# Redesigning a helical minibinder against a 2Fe-2S ferredoxin-type protein, one variant at a time

The target is a 2Fe-2S ferredoxin-type domain-containing protein from Pelagomonadales, a member of a family known for carrying electrons on an iron-sulfur cluster. The binder is a 66-residue minibinder. All of the structures and every verdict on binding below were computed, not measured, so whether any of these designs really binds is unknown.

Target sequence: MMMRLARLAPRWRAGRVARPWGAPFSSEAQTVSITFIDQEGKETVVPATVGKTVLSAALASDIDIEAACGGELACSTCHVVLEPENYEKLGEPEEEEMDMLDLAFGLTKTSRLCCQIKVTPDLEGTKYTLPEEPAF

Starting design: PRRNREIIEIRVYTYLRFIRRLPSERQRREALRLVREYVRLAENASHEEAMRIHFRYVRLLRRIRQ

Structure prediction before any mutation:
């Protein structure tokens, strides 16, 4: 099995009957499609795994986003800007996320740290804009 | 593992990026004092204590801008 997922051995309890021996039930995670918008306005649609974070989806698809702390709220480099309706859907960030957002460059009313956004099925089709870093 | 010291270095990097954007030299100087205090306290703290100190210093840095 690839270590990612696979399986309990499908031939449990050798020789038994009455149990389904076909494909084992997979615990394969549900995915949704989300979109990252870069500084030039280019949209990139990526798969996002339910139960993981929006940052995880960005990194898996090589989106050009800095993730210096890997989601430990030691940085604000995974800063993204959401459309207002999608921001409202997520509810308010926790206090520690808000504290880190206040240190971010280009903070907006709909800013989040994407490492703190857990992917749910409700996020299908949501868009995340990467803020522009200062030239200097 | 490289957890405690590396994460402290990342926190300091974050503070310094914020400080570069402060509008006055007085604010930048005051904020740099806070960073040095954070480093001194965090270097000898447990991972959990350094994390609590971090959020305290994030709030202090935010006040300097305000």
């Amino acid at each position: 099995m690839m270590m990612r997922l696979a399986r309990l051995a499908p031939r449990w309890r050798a020789g038994r009957v009455a149990r389904p021996w076909g494909a084992p039930f997979s615990s394969e995670a549900q995915t949704v499609s989300i979109t990252f918008i870069d500084q030039e306005g280019k949209e990139t649609v990526v798969p996002a795994t339910v139960g993981k974070t929006v940052l995880s989806a960005a990194l898996a698809s090589d989106i050009d986003i800095e993730a210096a702390c890997g989601g430990e709220l030691a940085c604000s480099t995974c800063h993204v800007v959401l459309e207002p309706e999608n921001y409202e859907k997520l509810g308010e960030p926790e206090e520690e996320e808000m504290d880190m957002l206040d240190l971010a460059f280009g903070l907006t009313k709909t800013s989040r740290l994407c490492c703190q956004i857990k992917v749910t099925p409700d996020l299908e089709g949501t868009k995340y804009t990467l803020p522009e870093e200062p030239a200097f | 593992p490289r957890r405690n010291r590396e994460i402290i270095e990342i926190r300091v990097y974050t503070y310094l990026r914020f400080i570069r954007r402060l509008p006055s030299e007085r604010q930048r100087r005051e904020a740099l004092r806070l960073v040095r205090e954070y480093v001194r306290l965090a270097e000898n703290a447990s991972h959990e204590e350094a994390m609590r100190i971090h959020f305290r210093y994030v709030r202090l840095l935010r006040r300097i801008r305000q």

In the predicted complex, the binder laid helix 1 and helix 3 against the target. The surface they met combined a strongly acidic helix (the target's E95, E96, D99, M100, D102 and L103) with nearby loops running from E66 to T77, plus F105 and F136.

Helix 1 of the binder brought I7 and I10 to the target's loop around C69 and A74, with R11 also against A74. The side chain of T14 hydrogen-bonded to the backbone of A74 and touched C75. Further along, R17 formed salt bridges with the target's E66 and E133, F18 sat against L103, and R21 hydrogen-bonded to L103's backbone while touching F105.

Helix 3 of the binder covered the acidic helix. H54 hydrogen-bonded to the backbone of the target's L73 and touched M100, F55 sat among L73, E96 and M100, and V58 met D99, M100 and L103. R59 paired with E95 and D99, R62 paired with D99 and D102, and R65 hydrogen-bonded to D102's backbone.

Each variant below started from the best design so far. It replaced that design only if it was predicted to bind better; otherwise its substitutions were dropped.

## T14D/R62N

This variant changed both contact helices. T14, on helix 1, hydrogen-bonded to the backbone of the target's A74 and touched C75. R62, on helix 3, held salt bridges with the target's D99 and D102.

The binder carrying T14D/R62N was predicted to underperform the best design so far by a wide margin. The model placed neither new side chain reliably, so there were no contacts to interpret. A likely factor is charge: the pair removed a positive group facing two aspartates and added a negative one to a binder that meets an acidic surface.

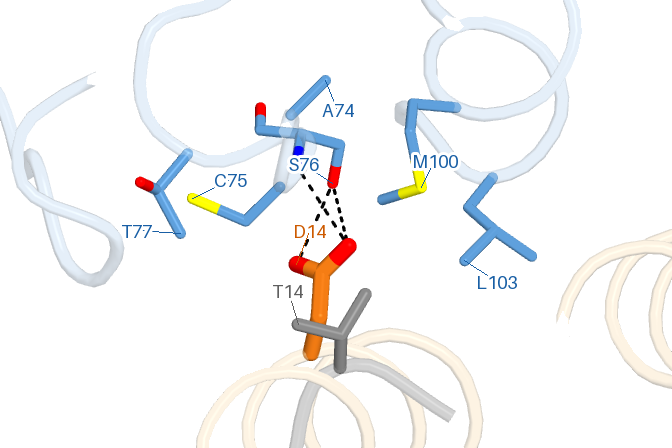
Close-up of T14D, with the old side chain in gray, the new one in orange and the target's A74, C75, S76, T77, M100 and L103 in blue. Each close-up shows one of several predicted models, with close polar atoms joined by dashes; the text goes by what most predictions agree on, which may be fewer bonds.

## T14N/R17M

Here T14 changed again, this time together with R17, the helix 1 arginine that formed salt bridges with the target's E66 and E133.

The T14N/R17M variant was predicted to engage the target less strongly than the best design so far. N14 still touched C75, but its hydrogen bond went to the backbone of S76 instead of A74. M17 had no lasting contact with the target, and the binder's I10 lost its contact with A74. Methionine has no charge to offer two glutamates, which probably contributed, though the share owed to T14N can't be separated.

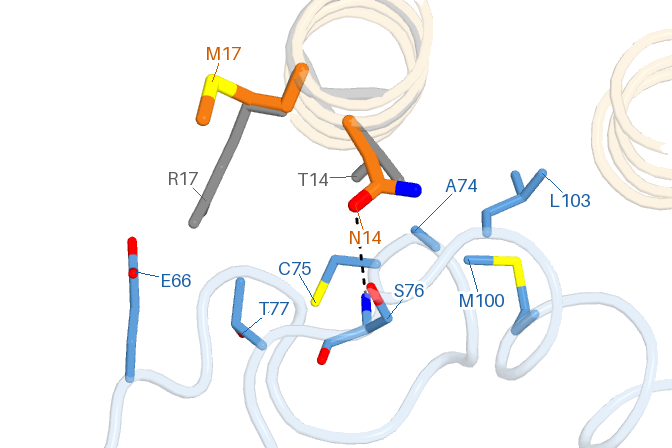
Close-up of T14N and R17M, with the target's E66, A74, C75, S76, T77, M100 and L103.

## L60R

L60 is on helix 3 of the binder, but it made no lasting contact with the target.

The binder bearing L60R was predicted to perform about like the best design so far, which therefore stayed as it was. R60 didn't settle against the target either. That fits the result: a side chain that touches nothing before or after the change has little direct means of altering the interface.

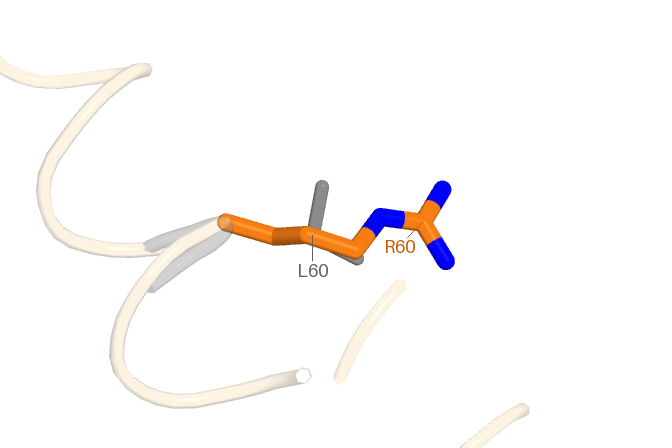
Close-up of L60R, where no target residue is close enough to be drawn.

## R3P/T14V

R3 sits in the loop before helix 1 and had no steady contact with the target. T14 was the same threonine as before, bonded to the backbone of the target's A74 and resting on C75.

With R3P/T14V, the complex was predicted to form far less readily. Neither new residue was positioned with any confidence. Valine is close to threonine in size but has no hydroxyl, so its side chain can't hydrogen-bond to A74's backbone. That is a reasonable suspect, but R3P came along with it and could have contributed.

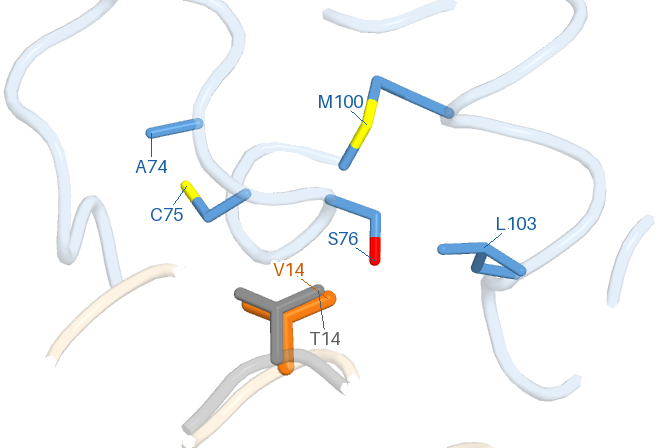
Close-up of T14V, with the target's A74, C75, S76, M100 and L103.

## T14E/R17E

Both helix 1 positions became glutamate. T14 supplied the hydrogen bond to A74's backbone, and R17 the salt bridges to the target's E66 and E133.

The predicted verdict for T14E/R17E was impairment. The binder shifted on the target. E14 hydrogen-bonded to both the backbone and the side chain of S76 and touched C75 and L103, while E17 ended up against F105. The binder's R11 gained a hydrogen bond to A74's backbone, Y15 reached L103 and F18 reached D102, but I10 lost both C69 and A74. A negative charge at position 17 would be expected to repel E66 and E133, which may be why the old arrangement didn't hold.

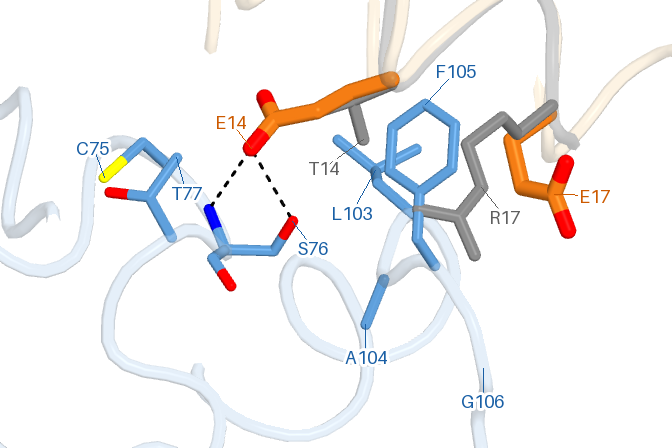
Close-up of T14E and R17E, with the old binder laid onto the new pose and the target's C75, S76, T77, L103, A104, F105 and G106 drawn.

## F55W

F55, on helix 3, sat among the target's L73, E96 and M100. This was the only substitution in the variant.

When F55W was introduced, the complex was predicted to be much weaker. The tryptophan could not be placed dependably. Since nothing else changed, the loss belongs to this substitution. Tryptophan is also aromatic but clearly larger, so lack of room is the likeliest explanation.

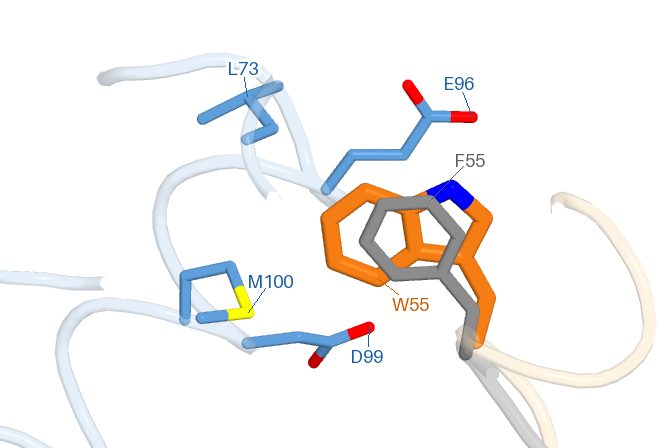
Close-up of F55W, with the target's L73, E96, D99 and M100.

## R59P/R62F

These two helix 3 arginines both faced the acidic helix of the target. R59 paired with E95 and D99, and R62 with D99 and D102.

The binder carrying R59P/R62F was predicted to fall far short of the best design so far. The model offered no trustworthy position for P59 or F62. Two positive charges facing acidic residues were lost, and proline tends to disrupt a helix. Either could account for the drop, and the variant doesn't say which mattered more.

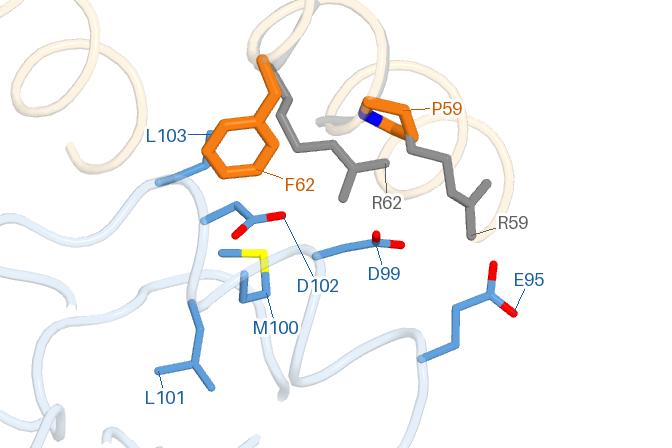
Close-up of R62F and R59P, with the variant laid onto the earlier design's pose and the target's E95, D99, M100, L101, D102 and L103 drawn.

## R62K

R62 was tested alone this time, with its salt bridges to the target's D99 and D102 at stake.

The R62K variant was predicted to engage the target more strongly than the best design so far, so K62 was carried forward. Lysine kept both salt bridges and the contact with D102. Keeping the positive charge explains why nothing was lost, but the contacts look the same as before and don't explain the gain.

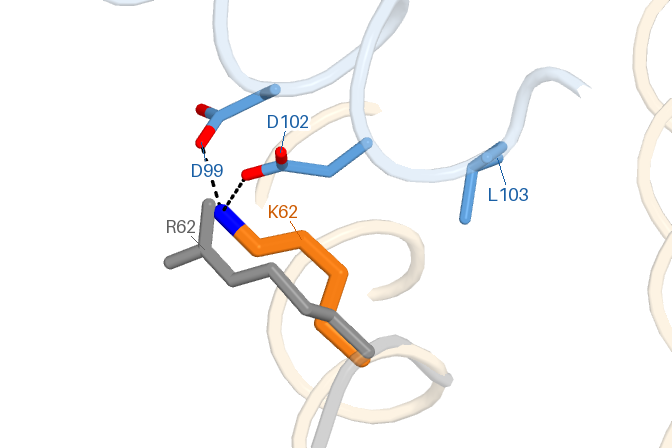
Close-up of R62K, with the target's D99, D102 and L103.

## F55Y/K62E

This variant altered F55, which was still set among the target's L73, E96 and M100, and the new K62, paired with D99 and D102.

The binder bearing F55Y/K62E was predicted to perform much worse than the best design so far. Neither side chain had a dependable position. Glutamate at 62 would put a negative charge opposite two aspartates, so repulsion is a likely cause. F55Y adds only a hydroxyl, and its own effect can't be isolated here.

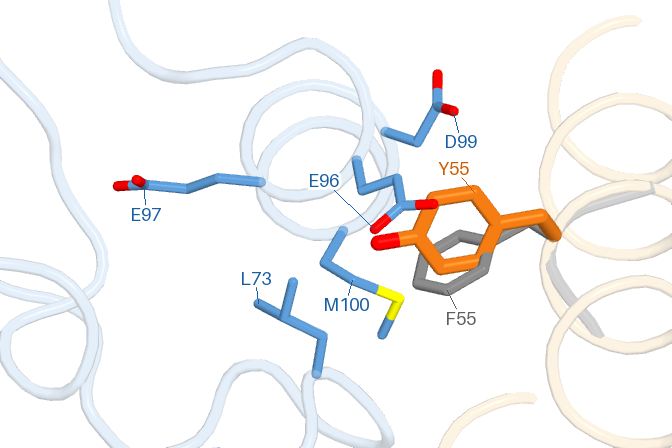
Close-up of F55Y, with the variant laid onto the earlier design's pose and the target's L73, E96, E97, D99 and M100 drawn.

## R11H/H54F

R11, on helix 1, lay against the target's A74. H54, on helix 3, hydrogen-bonded to L73's backbone and touched M100.

With R11H/H54F, the complex was predicted to form less readily. H11 only grazed A74. F54 touched A74 and M100, but phenylalanine's side chain can't hydrogen-bond to L73's backbone, a probable part of the cost. Elsewhere on the binder, Y13 gained A68 and R17 gained T77, while I7 lost E72 and I10 lost both A68 and A74.

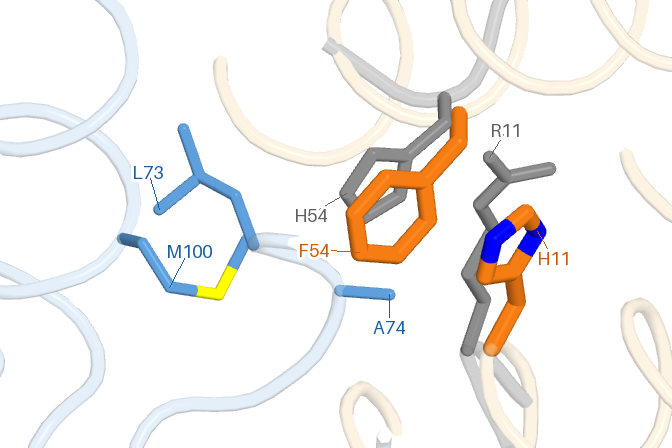
Close-up of H54F and R11H, with the target's L73, A74 and M100.

## F18I/H54K

F18, on helix 1, rested on the target's L103. H54 was again the histidine bonded to L73's backbone.

The predicted verdict for F18I/H54K was severe impairment. No reliable contacts could be read for either residue. Isoleucine is greasy but smaller than phenylalanine and not aromatic, so it may have covered L103 less well. H54K could equally have been responsible.

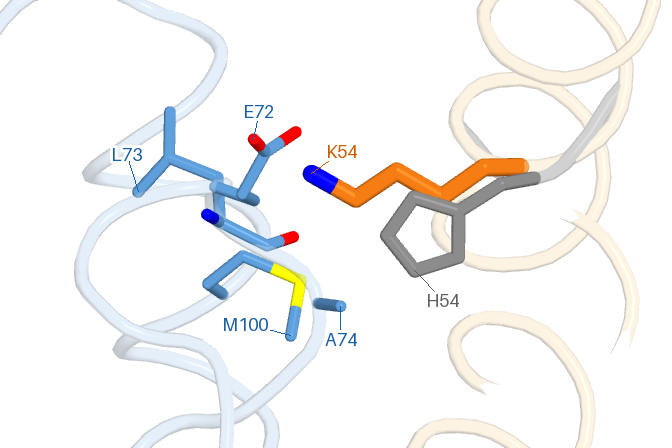
Close-up of H54K, with the variant laid onto the earlier design's pose and the target's E72, L73, A74 and M100 drawn.

## F18T

This variant changed only F18, the phenylalanine against the target's L103.

When F18T was introduced, the complex was predicted to be far weaker. T18 made only marginal contact with L103, and a new contact between the binder's I7 and the target's A74 didn't make up for it. Threonine is small and partly polar, a poor substitute for a large aromatic ring beside a leucine. With no second substitution, the drop can be assigned to position 18.

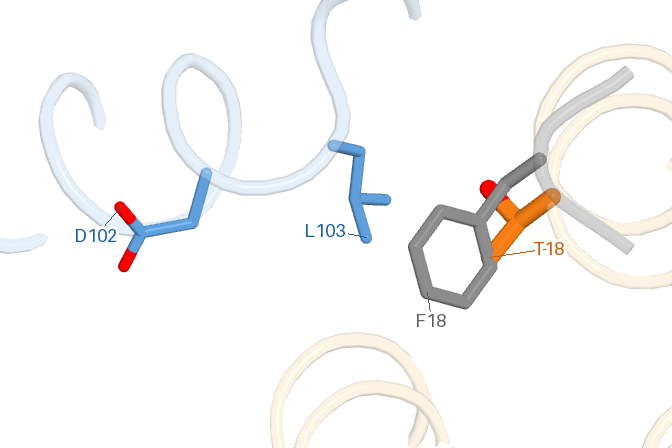
Close-up of F18T, with the target's D102 and L103.

## R2L/R56E

R2 lies in the loop ahead of helix 1, and R56 is on helix 3. Neither had a lasting contact with the target.

The binder carrying R2L/R56E was predicted to outperform the best design so far, and both substitutions were kept. L2 now rested on the target's C69, while E56 still touched nothing on the target. The new nonpolar contact is a plausible source of the gain, but the two changes were never separated.

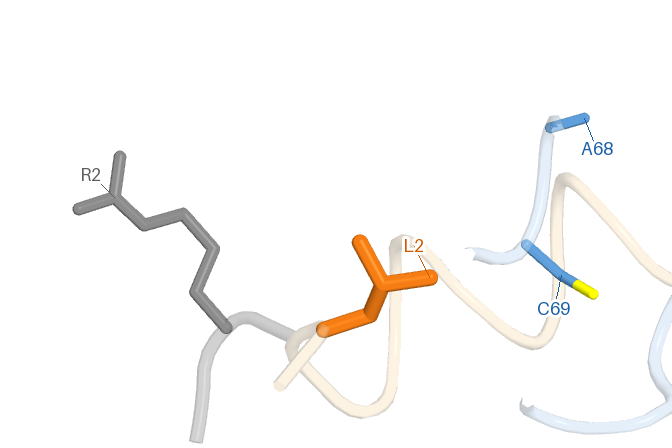
Close-up of R2L, with the old binder laid onto the new pose and the target's A68 and C69 drawn.

## T14N/R20A

T14 still bonded to A74's backbone and touched C75. R20, also on helix 1, lay against the target's F136.

The T14N/R20A variant was predicted to engage the target much less strongly than the best design so far. N14 kept C75 and hydrogen-bonded to both the backbone and the side chain of S76, but the bond to A74 was gone. A20 still touched F136, though alanine is far smaller than arginine and has no charge. These contacts alone don't account for so large a drop.

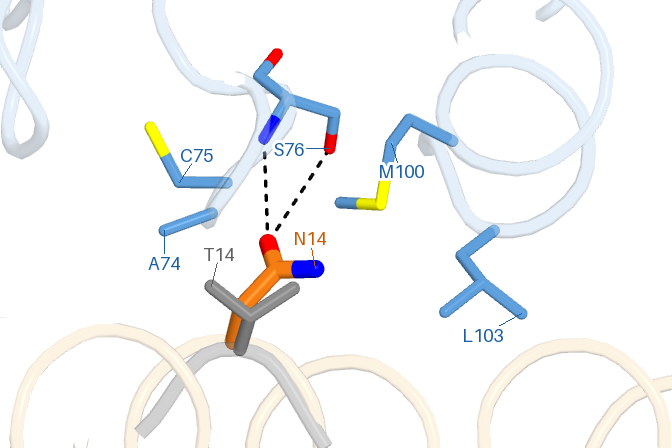
Close-up of T14N, with the target's A74, C75, S76, M100 and L103.

## F18L/K62W

F18 sat against the target's L103, and K62 paired with D99 and D102.

The binder bearing F18L/K62W was predicted to perform far worse than the best design so far. Both new side chains lacked a credible placement. Tryptophan brings bulk but no positive charge for the two aspartates, and leucine gives up the aromatic ring, so both may have contributed.

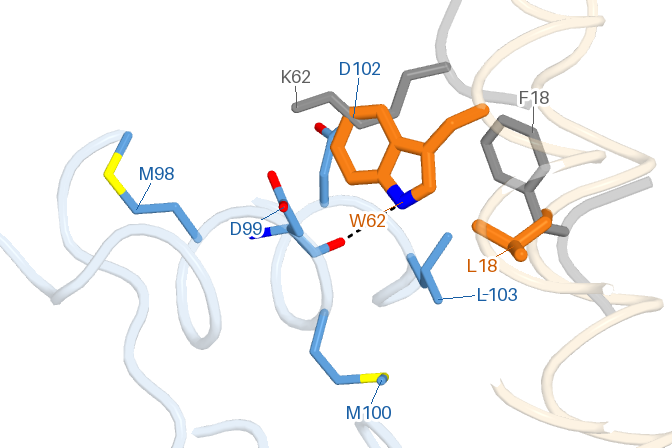
Close-up of K62W and F18L, with the target's M98, D99, M100, D102 and L103.

## Y13V/H47R

Y13, on helix 1, made only glancing contact with the target's E66 and F136. H47, on helix 3, had no steady contact.

With Y13V/H47R, the complex was predicted to form more readily, and both changes were carried forward. R47 formed a salt bridge with the target's E72, while V13 touched nothing consistently. The new pairing of opposite charges is the likeliest reason, though Y13V was never tested alone.

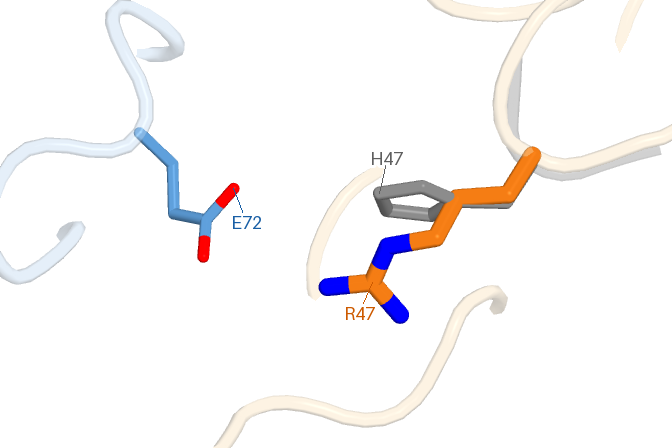
Close-up of H47R, with the target's E72.

## I10V/R11M

These neighbors on helix 1 both faced the target's loop. I10 touched C69 and A74, and R11 touched A74.

The predicted verdict for I10V/R11M was improvement, so V10 and M11 joined the design. V10 touched A68 and C69, M11 stayed on A74, and the binder's H54 also gained A74. Uncharged methionine may suit a small nonpolar alanine better than arginine does, but the two effects can't be separated.

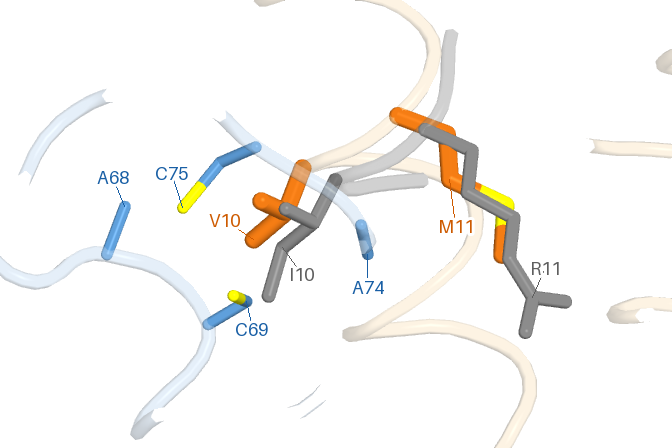
Close-up of I10V and R11M, with the target's A68, C69, A74 and C75.

## V10I/V13R

V10 rested on the target's A68 and C69, and V13 had no steady contact. This variant restored isoleucine at 10 and put arginine at 13.

When V10I/V13R was introduced, the complex was predicted to be about the same, so the best design didn't change. I10 touched A68, C69 and A74, and R13 only skimmed E66 and A68. Valine and isoleucine are both nonpolar and similar in size, which fits the lack of a clear difference.

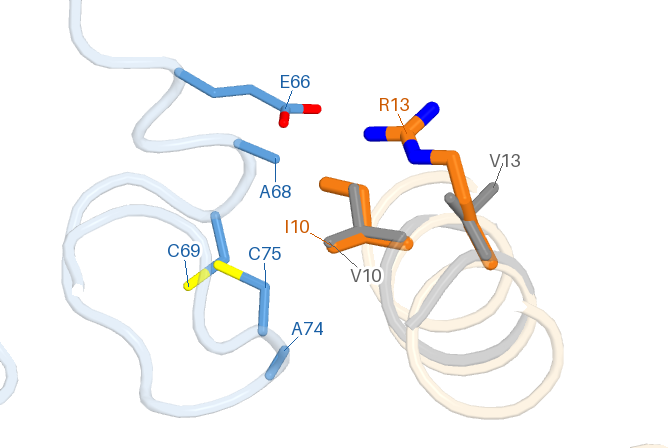
Close-up of V10I and V13R, with the target's E66, A68, C69, A74 and C75.

## The overall best design

The overall best was therefore the I10V/R11M variant, which also carried R62K, R2L/R56E and Y13V/H47R. It was predicted to bind far better than the starting design, with a confidently modelled interface.

Final design: PLRNREIIEVMVVTYLRFIRRLPSERQRREALRLVREYVRLAENASREEAMRIHFEYVRLLKRIRQ

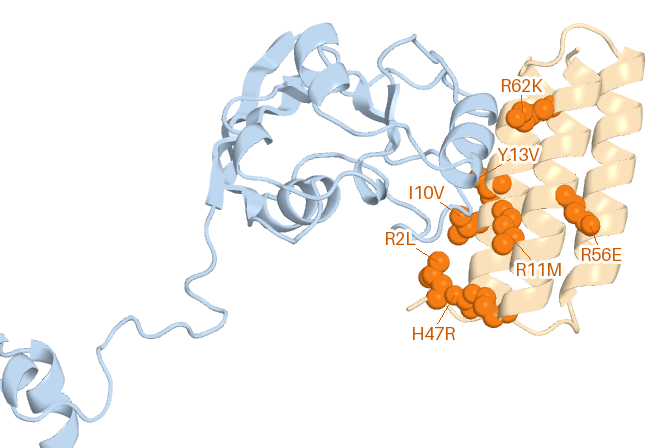
The whole final complex, with the target in pale blue, the binder in pale orange and the side chains that differ from the start shown as orange spheres.

## What this target wants from a binder

The predictions favor a nonpolar core flanked by positive charge. The clearest lessons are at F18 and F55, where single substitutions were very costly. Position 18 favors phenylalanine against the target's L103. Threonine failed alone, and isoleucine and leucine failed in combinations. Position 55 also favors phenylalanine, between L73, E96 and M100. Tryptophan failed alone, and tyrosine failed beside a charge reversal.

Facing the target's D99 and D102, position 62 favors a positive charge, with lysine predicted to be better than arginine. Asparagine, phenylalanine, glutamate and tryptophan all appeared in much weaker variants, though never alone. The same logic probably holds for R17 opposite E66, and for R47 opposite E72. For R59 opposite D99, the only evidence is a proline tested alongside another change.

Threonine at 14 and histidine at 54 are best kept, since their side chains bond to the backbones of the target's A74 and L73. Every replacement tried at either position came in a weaker variant, but always with a partner. Near the target's A68, C69 and A74, modest nonpolar side chains look suitable: leucine at 2, valine or isoleucine at 10, and methionine at 11.

What to avoid is negative or neutral side chains facing the target's acidic residues, proline within a contact helix, and extra bulk at 55. Positions without target contact, such as 60, seem more forgiving. I7, R21, V58 and R65 also touch the target but were never varied, so their importance remains an open question.